Q: The target is an ABM domain-containing protein from Rhodobacterales: MSKHVAEIVTFKLADGVSPADFTALMQRTEGFVRAQDGFVTRQLSQSEDGSWTDYVVWKDMATAQKVAQEFMQQDFTPEVMAAIAPDSASMRHEEVLWQMAP

The starting binder is a nanobody, numbered sequentially: EVQLVESGGGLVQAGDSLRLSCTASGRTPGINNMAWFRQAPGKEREFVSVIAWSGGSTDYADSVRGRFSISADSAKNTVYLQMNSLKPEDTAVYYCAVLVLERDRDSNIYKLSLHWGQGTQVTVSS

Co-folded model of the target and the binder:
């Protein structure tokens, strides 16, 4: 029995990158993520200290790991990573133990 | 640790061509994606072009599309940027970059980063 997996990416923006410009850049990744067979939900948020979170839920761990590898091969990915402050990005995968929706 | 070495920069006149190269060496599990960026004086580093090793997919910034061409020699772990019809606004330091995703073996925590070369200067005089 496979549980959903949360993919939690945290980072800060590179100097000179506005939140609006970064959000528009990340929206270029929508088609790639939406096309994944195990995609469940995604949200991008910013805290008041300037930290960002890209939070994605996948159907299982295998999907999350496969998509992470495929993301590294996309044409938009170098541009996304260049907009992120050096050494600030990390990603983790966690088992979703409980989930609620309207 | 991956090491990137760029070469091929120089001083040329508007309308000329240059070919840059970037060779990756060191401990690499396999190069999936290599990119060129550039930084003009007083400006932020900007994306130029990318090539995926698998499938050979390419993309370009609008400012260089049609003039620049990226290619790869996977046997040599080398990418090339052919720059044609150069303009003074192409003057910049050109950087090669590779994407790295590192995982802690004992956890599901990953570190994402671009690894950069030292850069090579391209100067286009009018």
């Amino acid at each position: 029995m496979s549980k959903h997996v949360a993919e939690i990416v945290t980072f800060k923006l590179a100097d000179g990158v506005s939140p609006a410009d970064f959000t528009a850049l990340m929206q270029r990744t929508e088609g790639f993520v939406r096309a994944q067979d195990g995609f469940v939900t995604r949200q991008l948020s910013q805290s008041e200290d300037g930290s960002w979170t890209d939070y994605v839920v996948w159907k299982d761990m295998a999907t999350a790991q496969k998509v992470a590898q495929e993301f590294m091969q996309q044409d938009f990915t170098p541009e996304v990573m260049a907009a992120i402050a050096p050494d600030s990005a990390s990603m983790r995968h966690e088992e979703v133990l409980w989930q609620m929706a309207p | 640790e991956v090491q990137l070495v760029e070469s091929g920069g120089g001083l040329v006149q508007a309308g000329d061509s240059l070919r840059l190269s970037c060779t990756a060496s060191g401990r690499t599990p396999g190069i999936n994606n290599m990119a060129w960026f550039r930084q003009a004086p007083g400006k932020e580093r900007e994306f130029v072009s990318v090539i995926a090793w698998s499938g050979g997919s390419t993309d370009y910034a609008d400012s260089v599309r049609g003039r620049f061409s990226i290619s790869a020699d996977s046997a040599k772990n080398t990418v090339y940027l052919q720059m044609n019809s150069l303009k003074p606004e192409d003057t910049a330091v050109y950087y090669c970059a590779v994407l790295v995703l590192e995982r802690d073996r004992d956890s599901n925590i990953y570190k994402l980063s671009l690894h950069w070369g030292q850069g090579t200067q391209v100067t286009v005089s009018s």

A: Structures and binding effects here are computational predictions, not experimental measurements.

Q: Binder L101 rests against target M72, while N108 grazes target M61 and M91 to H93. Should L101F+N108A bind worse than the start, our template?

A: Yes, it is predicted to bind worse. The mutant has no reliable pose, and neither replacement can be singled out.

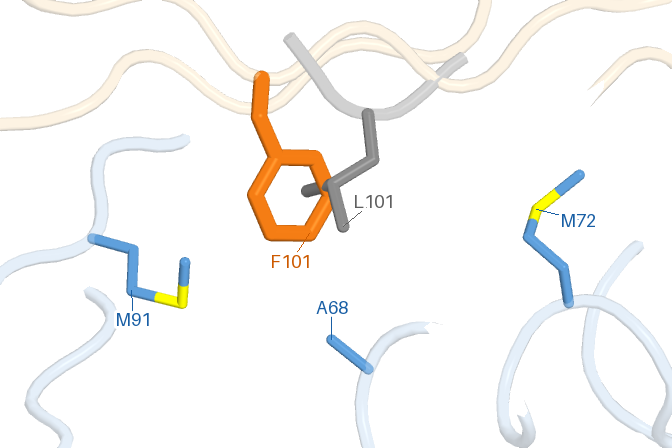
L101F beside target A68, M72 and M91, with old side chains gray, new ones orange and target residues blue. Here and below, any dashes link polar atoms that lie close in one sampled model; the text follows the consensus of the predictions, so the two can differ.

Q: Binder S57 has no steady contact, K111 brushes target D87 and A89, and L112 meets M81 and S90. Does S57R+K111R+L112P weaken or strengthen the grip?

A: It strengthens the predicted grip and becomes the template. R57 hydrogen-bonds to the target's Q73 backbone, P112 lies against M81 and A89, and R111 stays peripheral. Arginine's reach and proline's rigidity may both help.

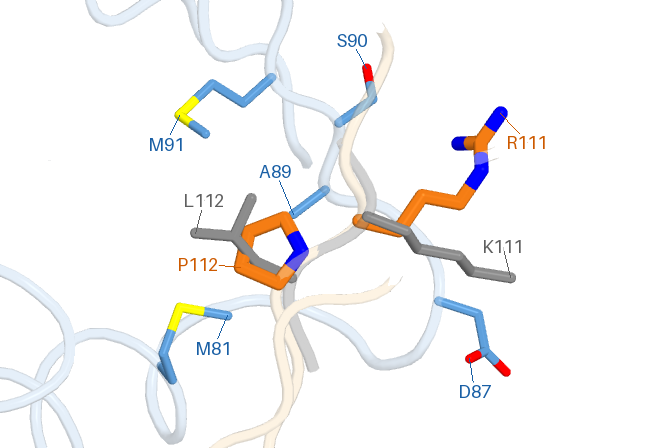
L112P+K111R near target M81, A89 and S90.

Q: Binder S54 skims target Q73, S113 skims M81, and L114 covers P78, M81 and A82. Does S54Y+S113T+L114K improve or spoil binding?

A: It badly spoils predicted binding, leaving no dependable pose. Lysine's charge on a nonpolar patch is one suspect among three replacements.

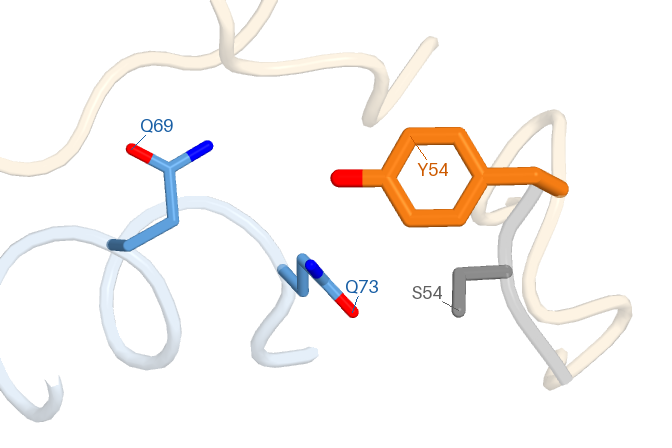
S54Y overlaid on the template's pose, near target Q69 and Q73.

Q: Binder N33 hydrogen-bonds to the target backbone at M72 and Q74, V50 touches D75 and P78, and L101 touches M72 and M91. Is N33S+V50K+L101N a step backward?

A: Yes, a large one in the predictions. No convincing pose emerges, perhaps because serine has less reach and two nonpolar contacts turn polar.

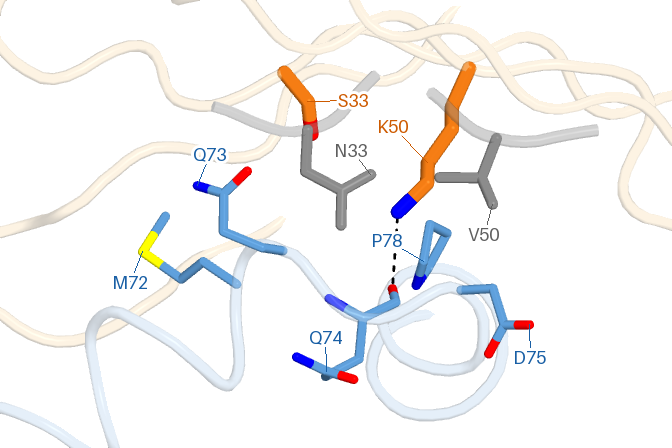
N33S+V50K beside target M72 to D75 and P78.

Q: Binder N108 grazes target M91 to H93, and Y110 holds M91 through packing and a backbone hydrogen bond. Should N108D+Y110Q bind worse?

A: No, it should bind about the same, so the template stays. D108 has no steady contact and Q110 hardly reaches M91. New contacts, including binder I109 with target H93, may compensate.

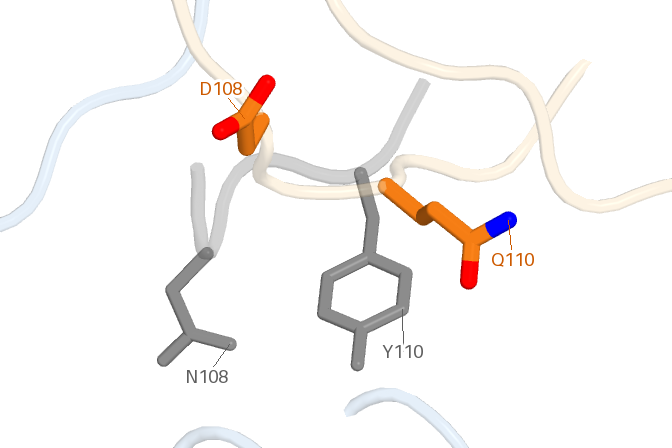
Y110Q+N108D, with the template overlaid on the mutant's pose.

Q: Binder P112 lies against target M81 and A89. Does P112Y loosen or tighten the grip?

A: It loosens it in the model. Tyrosine keeps both contacts and adds target M72 and M91, so contacts alone don't explain the loss. Proline may shape the loop better.

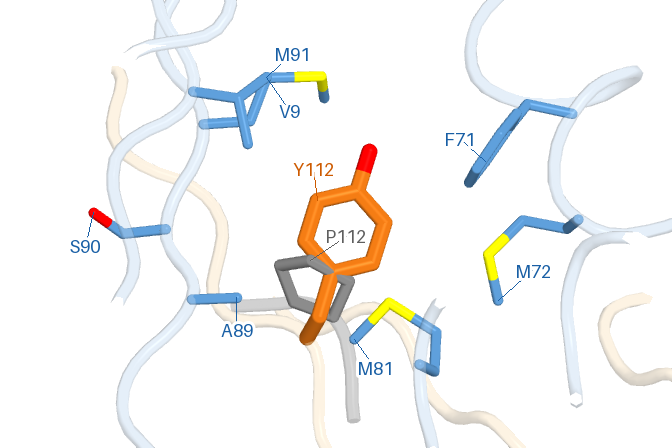
P112Y among target M72, M81, A89 and M91.

Q: Binder N32 and N33 touch target Q73, and N33 bonds to the neighbouring backbone. Does N32F+N33V help or harm?

A: Seemingly neither, by prediction, and the template stays. The pose shifts: F32 meets target A68 and Q69, V33 meets M72, and the binder's framework contacts rearrange. New packing may offset the lost hydrogen bonds.

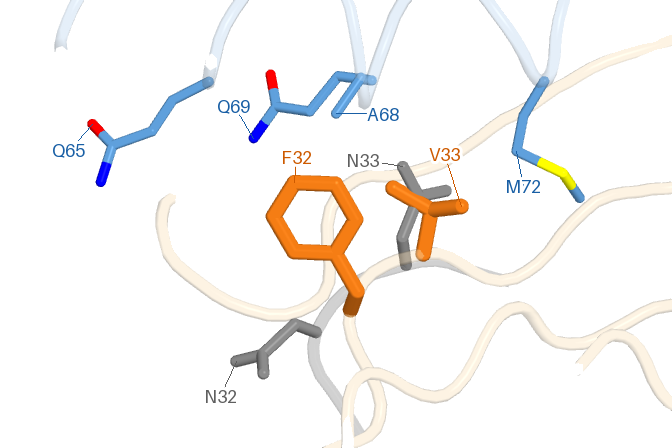
N32F+N33V near target A68, Q69 and M72, with the template overlaid on the mutant's pose.

Q: Binder L99 sits against target M72, T77 and M81. Would L99F be a step backward?

A: No, predicted binding stands still, and leucine stays. Phenylalanine keeps those contacts and adds target F71, suggesting room for a ring but no need for one.

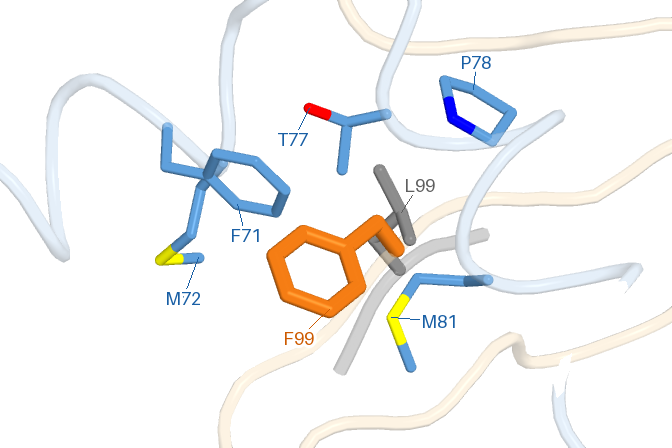
L99F among target F71, M72, T77 and M81.

Q: Binder N108 skims target M91 to H93, and L114 covers P78, M81 and A82. Should N108H+L114D bind worse than the template?

A: Yes, the prediction is far worse, without a trustworthy pose. Burying aspartate against nonpolar residues is probably costly, though this mutant cannot separate the replacements.

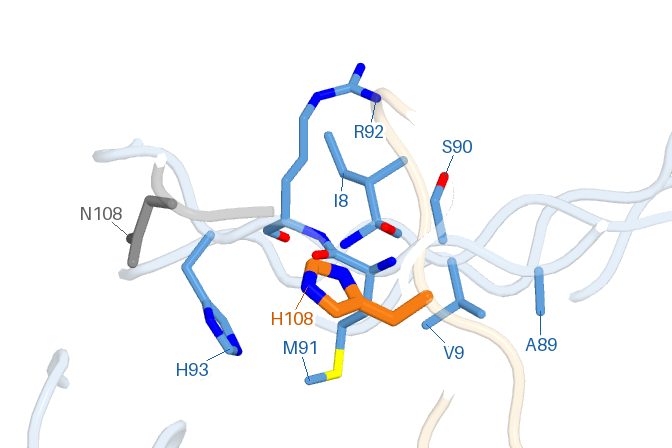
N108H overlaid on the template's pose, near target M91 to H93.

Q: Binder N33 bonds to the target backbone at M72 and Q74, while R111 brushes A89 and S90. Does N33Y+R111W weaken or strengthen the grip?

A: It greatly weakens the modelled grip, and no pose is convincing. Tyrosine may not fit where the small amide does, but tryptophan could also contribute.

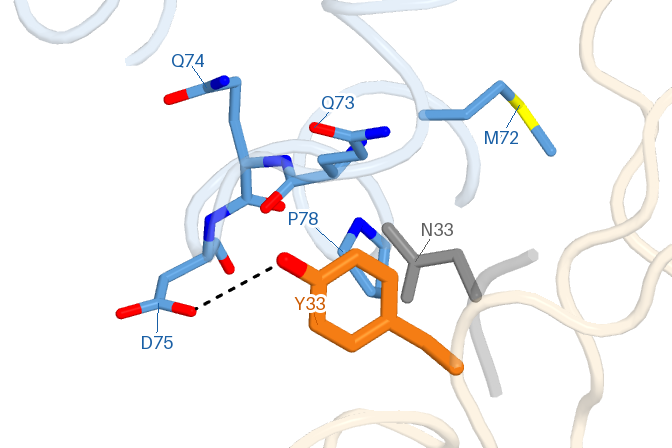
N33Y beside target M72 to D75 and P78.

Q: Binder P112, L114 and, marginally, S113 gather around target M81. Does P112A+S113I+L114G improve or spoil binding?

A: It severely spoils computed binding, and the pose is uncertain. Alanine and glycine plausibly remove nonpolar surface and leave the loop too flexible.

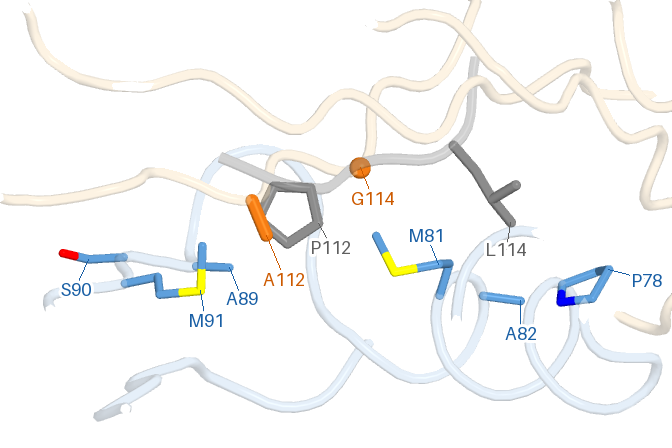
P112A+L114G near target P78, M81, A82 and A89.

Q: With binder L114 covering target P78, M81 and A82, is L114F a step backward?

A: Yes, predicted binding worsens. Phenylalanine touches the same residues, but binder R57 loses its bond to target Q73 and binder W116 leaves A82. Despite new polar contacts elsewhere, the larger ring may seat the binder less well.

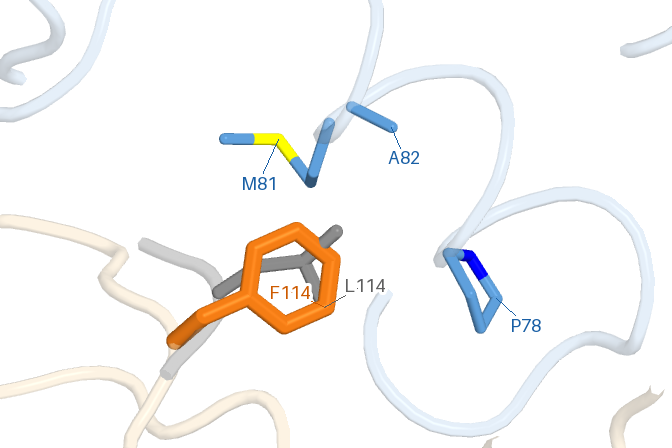
L114F against target P78, M81 and A82.

Q: Binder V100 grazes target M72, and L101 touches M72 and M91. Should V100G+L101M bind worse?

A: No, it should bind better, and it becomes the template. M101 rests on M72, G100 remains marginal, and binder N33 gains a bond to the target's Q73 backbone. Flexible methionine may fit better, or glycine may relax the loop.

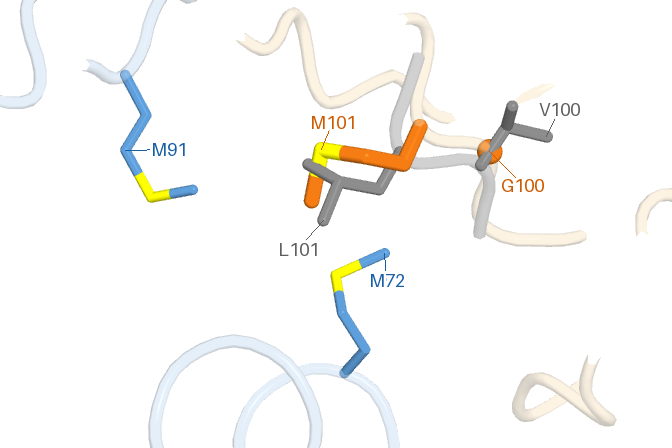
L101M+V100G near target M72 and M91.

Q: Binder N33 now bonds to the target backbone at Q73 and Q74. Does N33Q weaken or strengthen the grip?

A: It strengthens the computed grip, giving a new template. Q33 bonds to the backbone at M72 and Q74 and leans on Q73, while binder N32 gains contact with M72. The longer side chain probably positions its amide more comfortably.

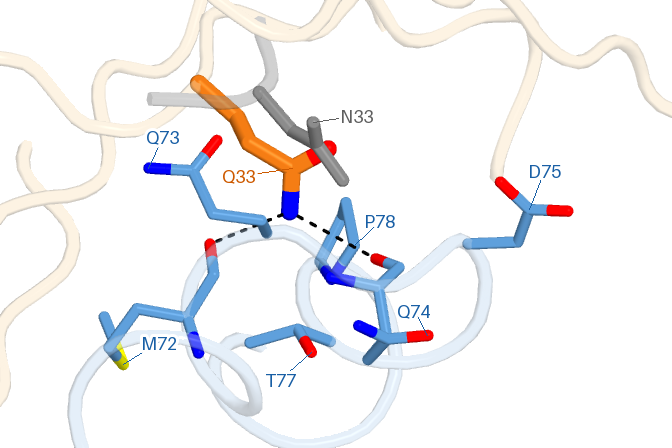
N33Q beside target M72, Q73 and Q74.

Q: Binder L114 now touches target M81 and A82. Does L114D alone improve or spoil binding?

A: It drastically spoils predicted binding, with no credible pose. This replacement is damaging by itself, probably because the carboxylate sheds water without finding a partner on this nonpolar patch.

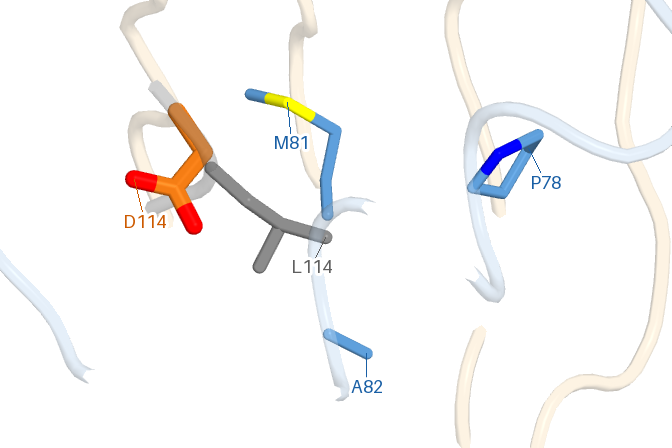
L114D near target P78, M81 and A82.

Q: Binder Q33 bonds to the target backbone at M72 and Q74, and M101 touches M72 and M91. Would Q33S+M101E be a step backward?

A: Yes, modelled binding falls steeply and no pose is dependable. Serine may be too short, and glutamate is a poor match for methionines; their effects cannot be separated.

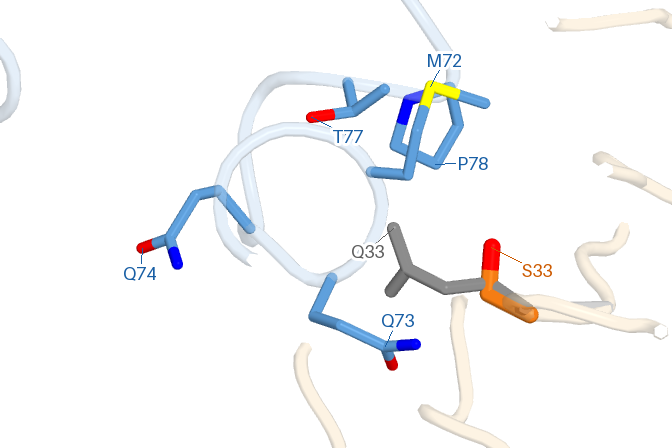
Q33S overlaid on the template's pose, near target M72 to Q74.

Q: Binder D59 sits near the like-charged target D75, M101 touches M72 and M91, and Y110 holds M91. Should D59N+M101W+Y110I bind worse?

A: Yes, worse than the template is the prediction. N59 hydrogen-bonds to D75, but W101 meets target A68, Q69 and M72, and I110 has no steady contact. Losing both holds on M91 may outweigh the relieved repulsion.

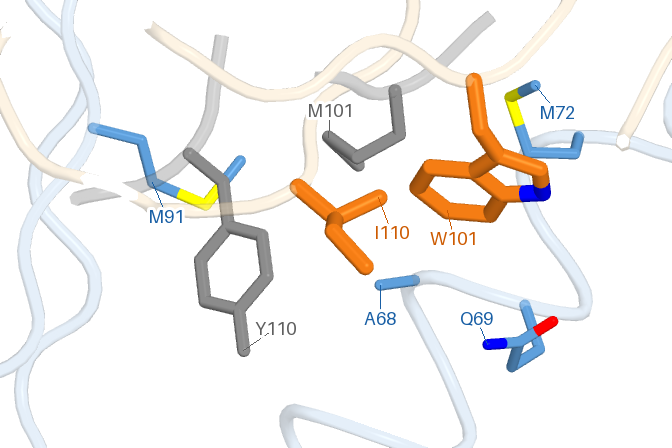
M101W+Y110I near target A68, Q69, M72 and M91.

Q: Which design is best overall, and what does this target want?

A: The best carries N33Q+S57R+V100G+L101M+K111R+L112P, with a confident modelled interface and far better predicted binding than the start: EVQLVESGGGLVQAGDSLRLSCTASGRTPGINQMAWFRQAPGKEREFVSVIAWSGGRTDYADSVRGRFSISADSAKNTVYLQMNSLKPEDTAVYYCAVLGMERDRDSNIYRPSLHWGQGTQVTVSS

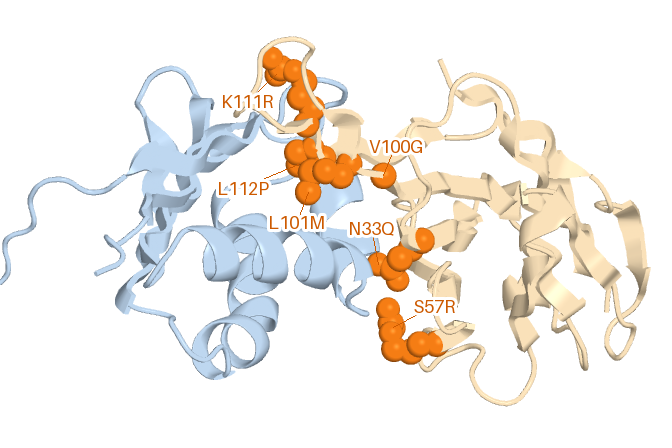
The final complex, target pale blue and binder pale orange, with changed side chains as orange spheres.

The predictions favor nonpolar cover for the target's helical M72, P78, M81 and A82 and for strand residue M91. On the binder, that means leucine at 114, proline at 112, leucine or phenylalanine at 99, and methionine at 101 alongside glycine at 100. Framework F37, F47 and W116 add packing around target P78 and A82.

At the polar edge, they favor binder glutamine at 33, bonding to the target backbone. Binder R57, introduced with other replacements, bonds to the backbone at target Q73 and forms a salt bridge with D75. Binder Y110 holds target M91, though it appears replaceable when other contacts compensate.

They disfavor aspartate at binder 114 most clearly, and also phenylalanine there and tyrosine at 112. Polar or aromatic replacements at 101, and serine or tyrosine at 33, appear only in combinations that fare worse, so they warrant caution. Additional contacts do not by themselves improve predicted binding.